The starting design was a 90-residue minibinder that lay with one face of its beta sheet against a bacterial DUF1540 domain-containing protein.

Target sequence: MACGCGSTNGDGKKICDLVRSKGFEAMPTKVEHTIECTCGKEFKMTQLVQDCPHCGITYAVTPCSSDKKENIASCGENY

Starting binder: SKMEILKRLLKGLDKIEEEFVENPGADEEGAVSAGDFFVWIEAKDGTIAIALQGKDPENVEWMEAEVNSKEDIREIFKEVKEVVEEEVLN

The predicted pose of the binder on its target:
């Protein structure tokens, strides 16, 4: 069970849907992050919604939570 | 026009402000956009944080304030609206 609380916590698909529904997916993150993808490779995350270039797993974060790597959530492949 | 863009942004910010005031302490978010301007406001863990993106998409302005009362919500929204007005009309 996902850790659900509010519209932005604990569910990467919900975060991605929220950010996209408002048109914010291309906004820069507050801080650039190096993401250790579950595929075993790393990539730089610079936008609020971004796919791992190696495996296609989608990652999402809200603008004001994008200062911390732990707020970035996996949404699954090609989401 | 700049005035139409400003009107839309301020109207949306007014709606978000009222939602935040009616649910103080709740984790919430709201967003409004018009023209090249995108404003996201997020309440979490006693803090309101704002991201404002304008004509330079790489230059996002970030604001935040601790919130202990409804008056604090009103104050941060007043500051956001003043910044938005300046950015739109500049």
């Amino acid at each position: 069970m996902a850790c659900g609380c509010g519209s932005t916590n604990g569910d990467g698909k919900k975060i991605c849907d929220l950010v996209r529904s408002k048109g914010f997916e291309a906004m820069p993150t507050k801080v650039e992050h190096t993401i250790e993808c579950t595929c075993g490779k790393e990539f730089k995350m610079t936008q609020l919604v971004q796919d791992c270039p190696h495996c296609g797993i989608t990652y999402a974060v809200t603008p004001c939570s994008s200062d911390k790597k732990e707020n970035i959530a996996s949404c699954g492949e090609n989401y | 026009s700049k005035m139409e863009i400003l009107k839309r942004l301020l109207k949306g910010l007014d709606k978000i402000e009222e939602e935040f005031v009616e649910n103080p302490g709740a984790d919430e978010e709201g967003a409004v956009s018009a023209g090249d301007f995108f404003v996201w406001i997020e309440a979490k863990d006693g803090t309101i944080a704002i991201a404002l993106q304008g004509k330079d998409p790489e230059n996002v302005e970030w604001m935040e304030a601790e919130v202990n009362s409804k008056e604090d919500i009103r104050e941060i929204f007043k500051e956001v609206k003043e910044v938005v007005e300046e950015e739109v009309l500049n």

At the centre, the binder's W40 on strand 2 nestled among target residues L18, V19, K22, F24, T62 and P63. Its strand neighbour E42 hydrogen-bonded to the target's T62, S65 and C64 backbone, while binder F38 rested on target G23 and F24. Strand 1 brought E29 and A31 to the target's L18/K22/F24 patch. On the other flank, strands 3 and 4 and the loop between them covered the target's M27, P28, K30, P63 and C64. All structures and outcomes here were computed, not measured in an experiment.

With A31G/E42K, predicted binding to the target got far worse. The binder's A31 had sat against target K22 and F24, and glycine removed that methyl group. Lysine at 42 replaced a hydrogen-bond acceptor with a positively charged donor, probably a poor partner for the target's T62/C64/S65 site. No reliable bound structure emerged, so the damage could not be traced to either swap, and the start remained the working design.

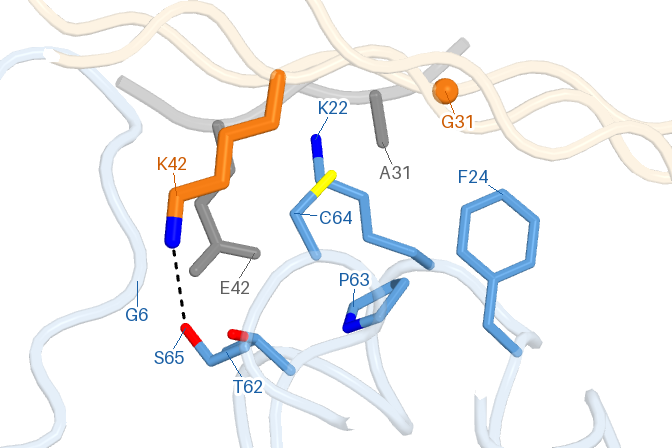
Binder swaps E42K and A31G, with old side chains in gray, new in orange, and target residues including K22, F24, T62 and S65 in blue. Here and below, any dashes link polar atoms that lie close in one sampled model; the description keeps to bonds found in a majority of the models.

When E29Y/A31S/E58A/V60L went in, the working design was still the better predicted binder by far. Binder E29 had leaned on target L18, and loop residue V60 on target P28, which binder E58 only grazed. A bulky tyrosine or a polar serine on strand 1 could have disturbed the fit, but the variant's placement was too uncertain to tell.

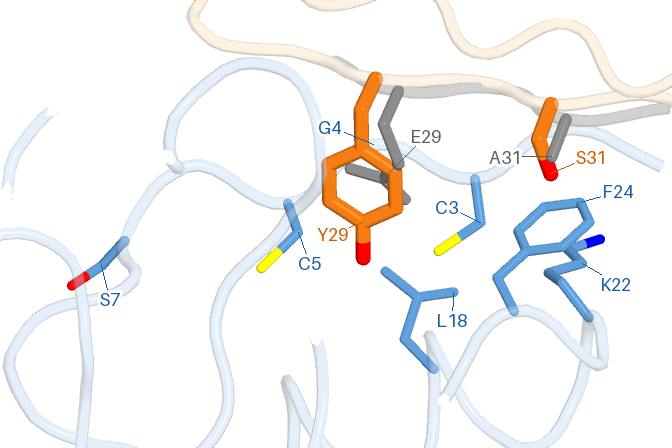
E29Y and A31S, shown with target residues including S7, L18, K22 and F24.

The A31L/Q53E variant was expected to bind far less tightly than the working design. Leucine needed more room than alanine against the target's K22 and F24, and glutamate put a charge where the binder's Q53, on strand 3, had touched the nonpolar target M27. Either could explain why no dependable complex was found.

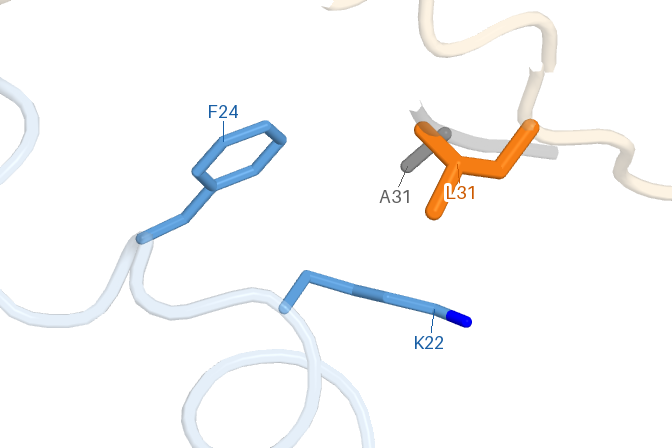
A31L beside the target's K22 and F24.

Introducing F38Y/W40A/A49N/E58D weakened modelled binding drastically. The natural suspect was W40A, since a methyl group cannot fill the space an indole ring occupied in the middle of the interface. Still, the binder's contacts with target F24 (from 38) and C64 (from 49) were altered too, and the variant had no clear placement to inspect.

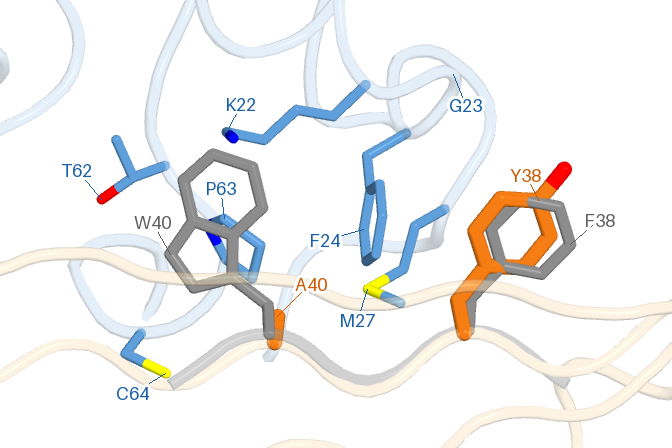
W40A and F38Y, laid onto the earlier design's pose, with target residues including K22, F24, T62 and P63.

As for F38M/V39W/I50F/A51M, computed binding got much worse. The binder lost its ring against target G23 and F24, and gained a long side chain where A51 had met target M27. Binder V39 and I50 had hardly reached the target. Because side chains alternate along a strand, they probably faced the binder's core, where large aromatics could strain the fold. No trustworthy arrangement came out to confirm this.

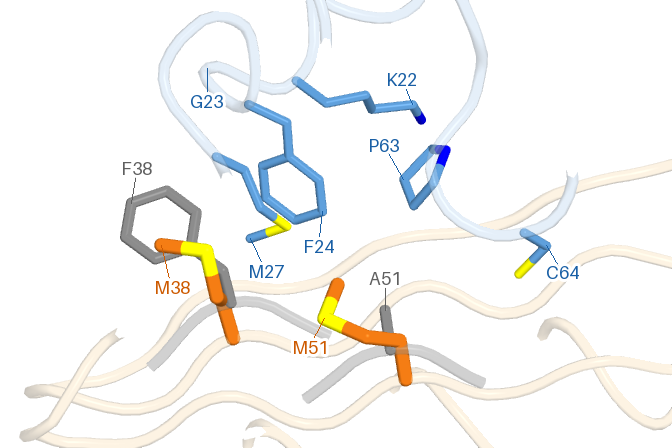
F38M and A51M, with target residues including G23, F24 and M27.

With E29Q/E42L in place, the working design kept a wide lead in predicted binding. Glutamine was a mild change beside target L18, whereas leucine's side chain could make none of the hydrogen bonds that binder E42 had made. That seemed the likelier cause, although the complex could not be modelled with confidence.

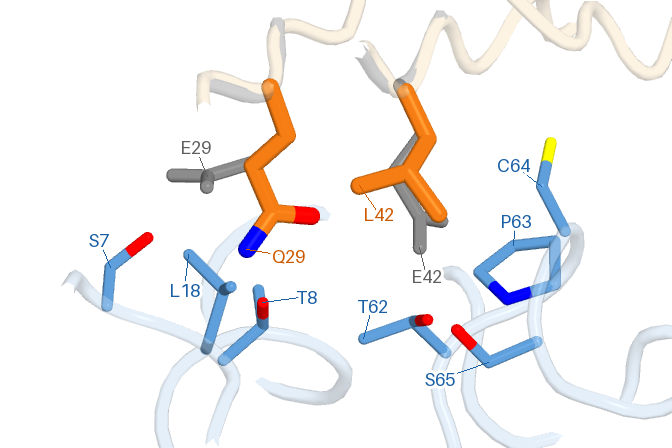
E42L and E29Q, overlaid on the earlier design's pose, with target residues including L18, T62, C64 and S65.

The V39S/E42Q variant was predicted to hold the target far more loosely than the working design. Glutamine kept glutamate's shape but lost the charge and traded an acceptor oxygen for a donor group, so the target's T62/C64/S65 site may have needed a true carboxylate. Serine at binder position 39 could also have weakened strand 2, and the uncertain structure left both readings open.

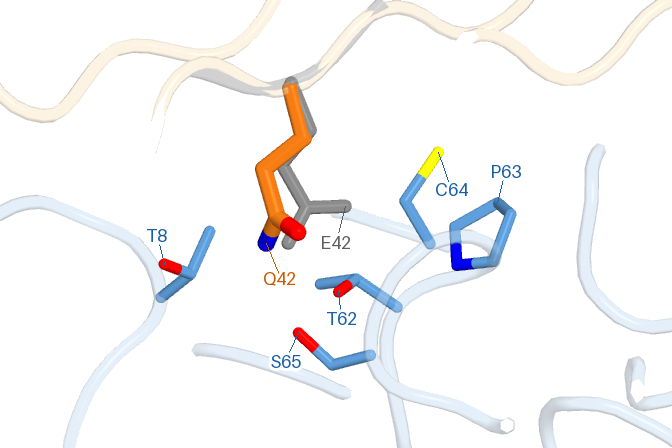
E42Q, laid onto the earlier design's pose, with target T8 and T62 through S65.

Once E29L/I50V/A51Y/P57S was introduced, expected binding fell steeply. Tyrosine may have been too large for the spot where binder A51 met target M27, as methionine may have been earlier. Losing the binder's P57, which only brushed target P28, could also have loosened its loop. The variant found no convincing position on the target.

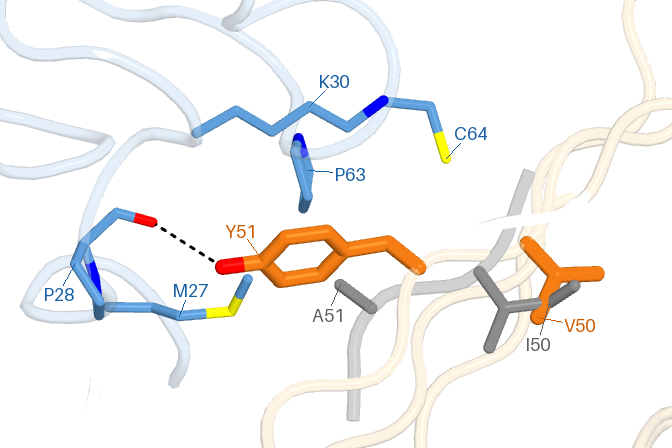
A51Y and I50V, with target residues including M27, P63 and C64.

When it came to E28Q/F38K, predicted binding got better. Binder F38 had simply lain against target G23 and F24. Lysine kept the F24 contact and added a hydrogen bond to the G23 backbone, a job suited to a hydrocarbon chain ending in a donor. Binder V60 also picked up target M27. Position 28 on strand 1 made no consistent contact before or after, so F38K was the likelier contributor. Both swaps were carried into the new working design.

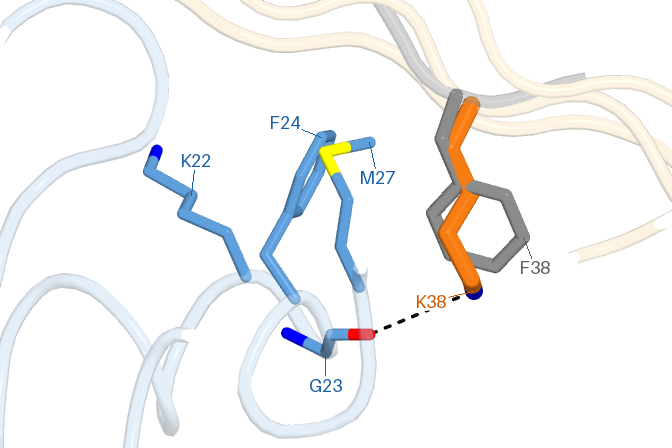
F38K with the target's K22, G23, F24 and M27.

With E18R/K44R added, the working design was roughly matched as a predicted binder. On strand 2, R44 turned a glancing contact with target S65 into a hydrogen bond, and binder E42 recovered its bond to the target's C64 backbone, which the working design lacked. Binder position 18, on helix 1, stayed out of the interface. The added bonds brought no clear benefit, and neither swap was kept.

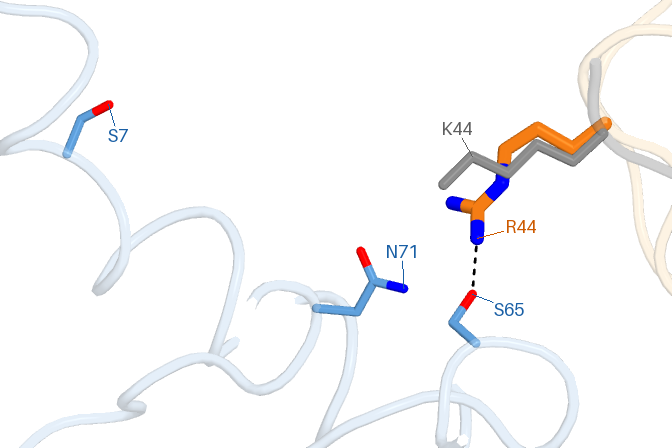
K44R with the target's S7, S65 and N71.

The E42S/A49I/Q53I/P57G variant was computed to bind far less tightly than the working design. Serine can hydrogen-bond, but it was probably too short to reach target T62 and S65 as glutamate had. The isoleucines also put branched side chains against target C64 and M27. With no reliable complex, these effects could not be separated.

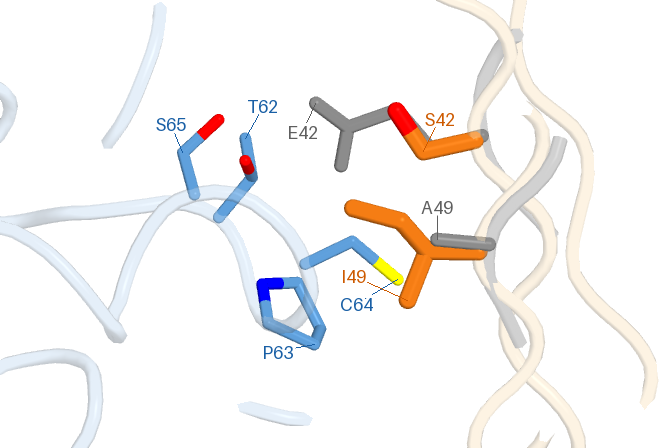
E42S and A49I, overlaid on the earlier design's pose, with target T62 through S65.

Putting E42R/E58I into the binder weakened predicted binding severely. Loop residue E58 had only skimmed target P28, so suspicion fell mainly on arginine, which, like lysine before it, reversed the charge facing target T62 and S65. Where this variant would sit remained unresolved.

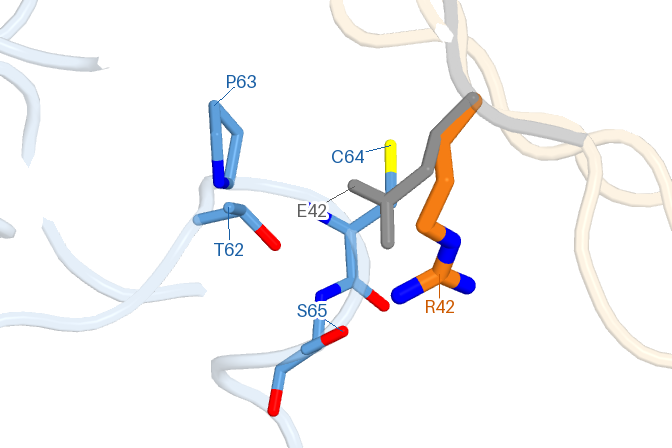
E42R, laid onto the earlier design's pose, with target T62, P63, C64 and S65.

In the case of A49G/K81R, modelled binding improved. Removing the methyl at 49 left that part of strand 3 only just touching target C64, while binder E42 regained its hydrogen bond to the C64 backbone. Perhaps the extra room let the sheet settle better, though the same bond had returned with E18R/K44R without a gain. Binder R81, on helix 2, had no lasting target contact, but an indirect effect was possible. Both swaps joined the working design.

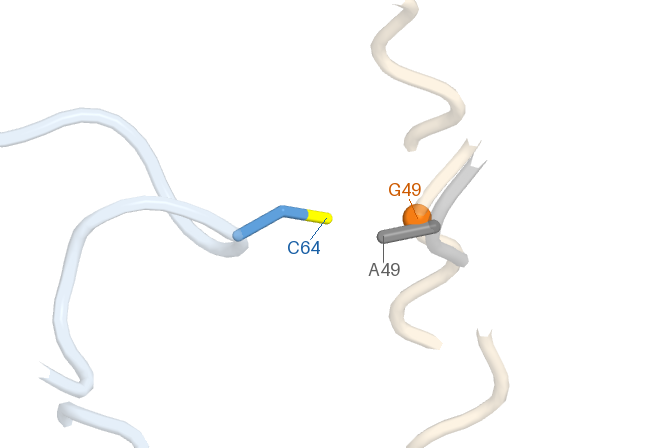
A49G next to the target's C64.

When A31L/E58N was tried, the working design remained much the stronger predicted binder. Leucine kept alanine's contacts with target K22 and F24 and reached L18 as well. However, binder K38 lost its hydrogen bond to target G23, and binder W40 lost contact with target K22. Position 58 stayed marginal, so the larger side chain at 31 had probably gained its contact at its neighbours' expense.

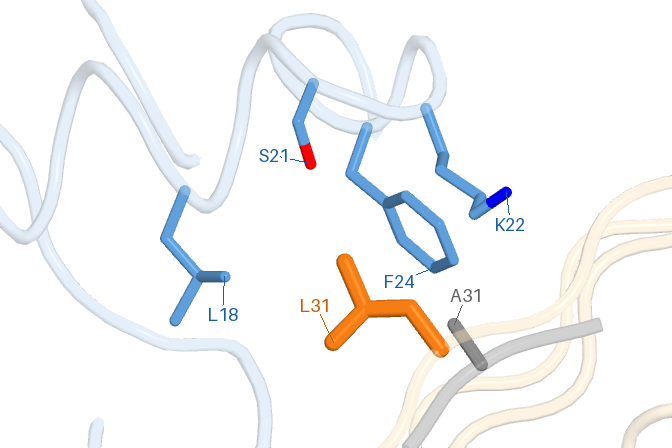
A31L with the target's L18, S21, K22 and F24.

The A31L/W62E variant was expected to bind much more weakly than the working design. On strand 4, W62 had covered target K30 and P63. Glutamate could in principle pair with that lysine, but it gave up the broad ring surface, and no credible complex appeared. With A31L also present, the cost of W62E itself was unknown.

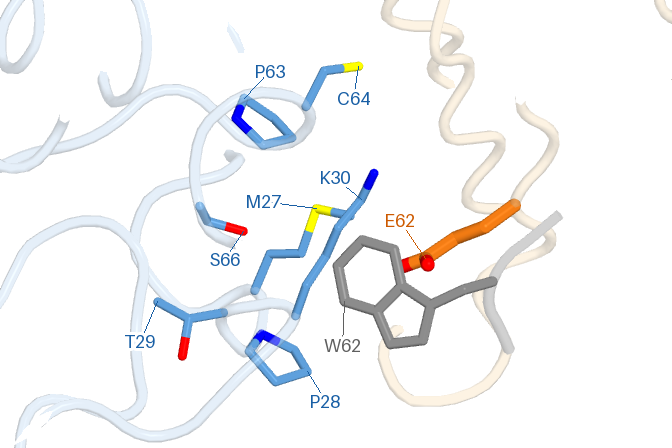
W62E, with target residues including P28, K30 and P63.

With A31L/K38R/I50L/V60M introduced, computed binding dropped sharply. Each swapped residue kept its contacts, including the hydrogen bond from 38 to the target's G23 backbone. Elsewhere, binder E64 gained a salt bridge with target K30, and binder A51 moved from target M27 to P63. Binder W40 again lost target K22, suggesting that leucine at 31 disturbed the central packing by more than a salt bridge could repay.

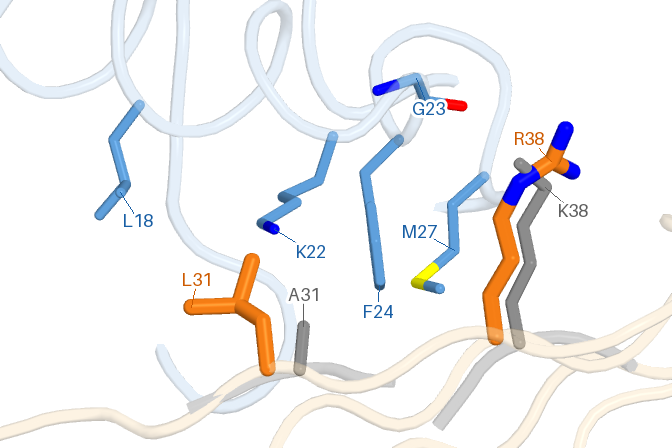
K38R and A31L, with target residues including K22, G23 and F24.

For K38M/Q53D, predicted binding got worse. Methionine still lay against target F24 but had no side-chain donor for the G23 backbone, which supported the idea that this hydrogen bond mattered. Aspartate kept the contact with target M27, though a charge beside that nonpolar side chain may have cost something too. The working design was unchanged.

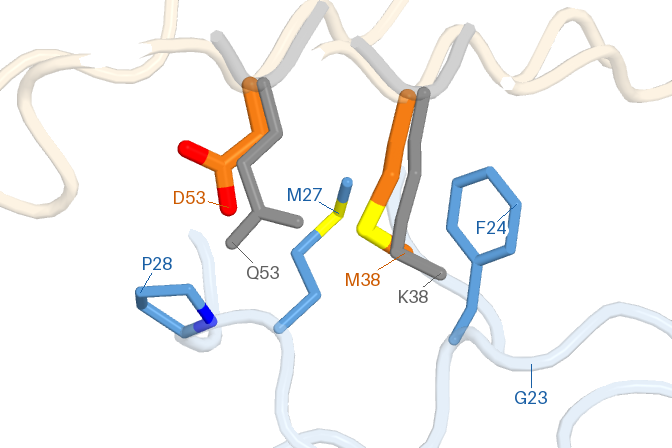
K38M and Q53D with the target's G23, F24, M27 and P28.

When S33T/D36V/E82R/E85V went in, the working design was outperformed in predicted binding. The contacts did not explain why. Threonine on strand 1 grazed target K22 and F24 just as serine had, and binder positions 36 (in a loop), 82 and 85 (on helix 2) made no steady contact. Threonine's preference for strands or the removal of three negative charges might have helped. All four swaps were kept.

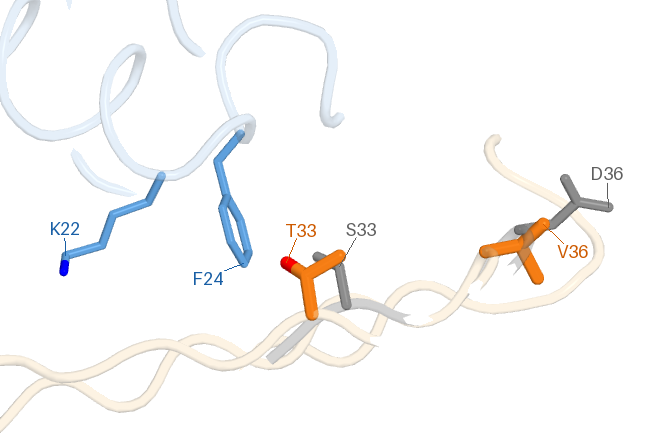
S33T and D36V with the target's K22 and F24.

The best design overall carried E28Q/S33T/D36V/F38K/A49G/K81R/E82R/E85V. It was predicted to bind far better than the start, with a confidently modelled interface in which binder E29 also hydrogen-bonded to target S7.

Final binder: SKMEILKRLLKGLDKIEEEFVENPGADQEGAVTAGVFKVWIEAKDGTIGIALQGKDPENVEWMEAEVNSKEDIREIFKEVRRVVVEEVLN

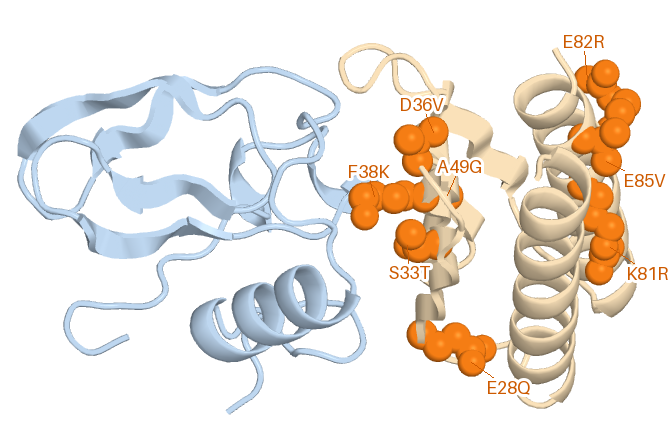
The whole final complex, with the target in pale blue, the binder in pale orange, and side chains that differ from the start as orange spheres.

Against this target, the predictions favored a sheet with a large aromatic, W40, in the central hydrophobic patch and a carboxylate, E42, at the target's T62/C64/S65 site. At binder position 38 they favored lysine, which could both lie along target F24 and donate to the G23 backbone. Around these, the preferred binder had small residues (alanine at 31 and 51, glycine at 49), with Q53, V60 and W62 covering the target's M27, P28, K30 and P63.

The predictions argued against replacing the binder's E42 or either interface tryptophan, adding bulk at 49 or 51, and putting an acid at 53. Every variant that changed A31 also fared far worse, whether to glycine, serine or leucine. Since swaps always came in groups, these preferences were inferences, best supported at 31 and 42, where the result recurred most often. Extra contacts at the edge did not pay off in predicted binding when the packing around W40 suffered.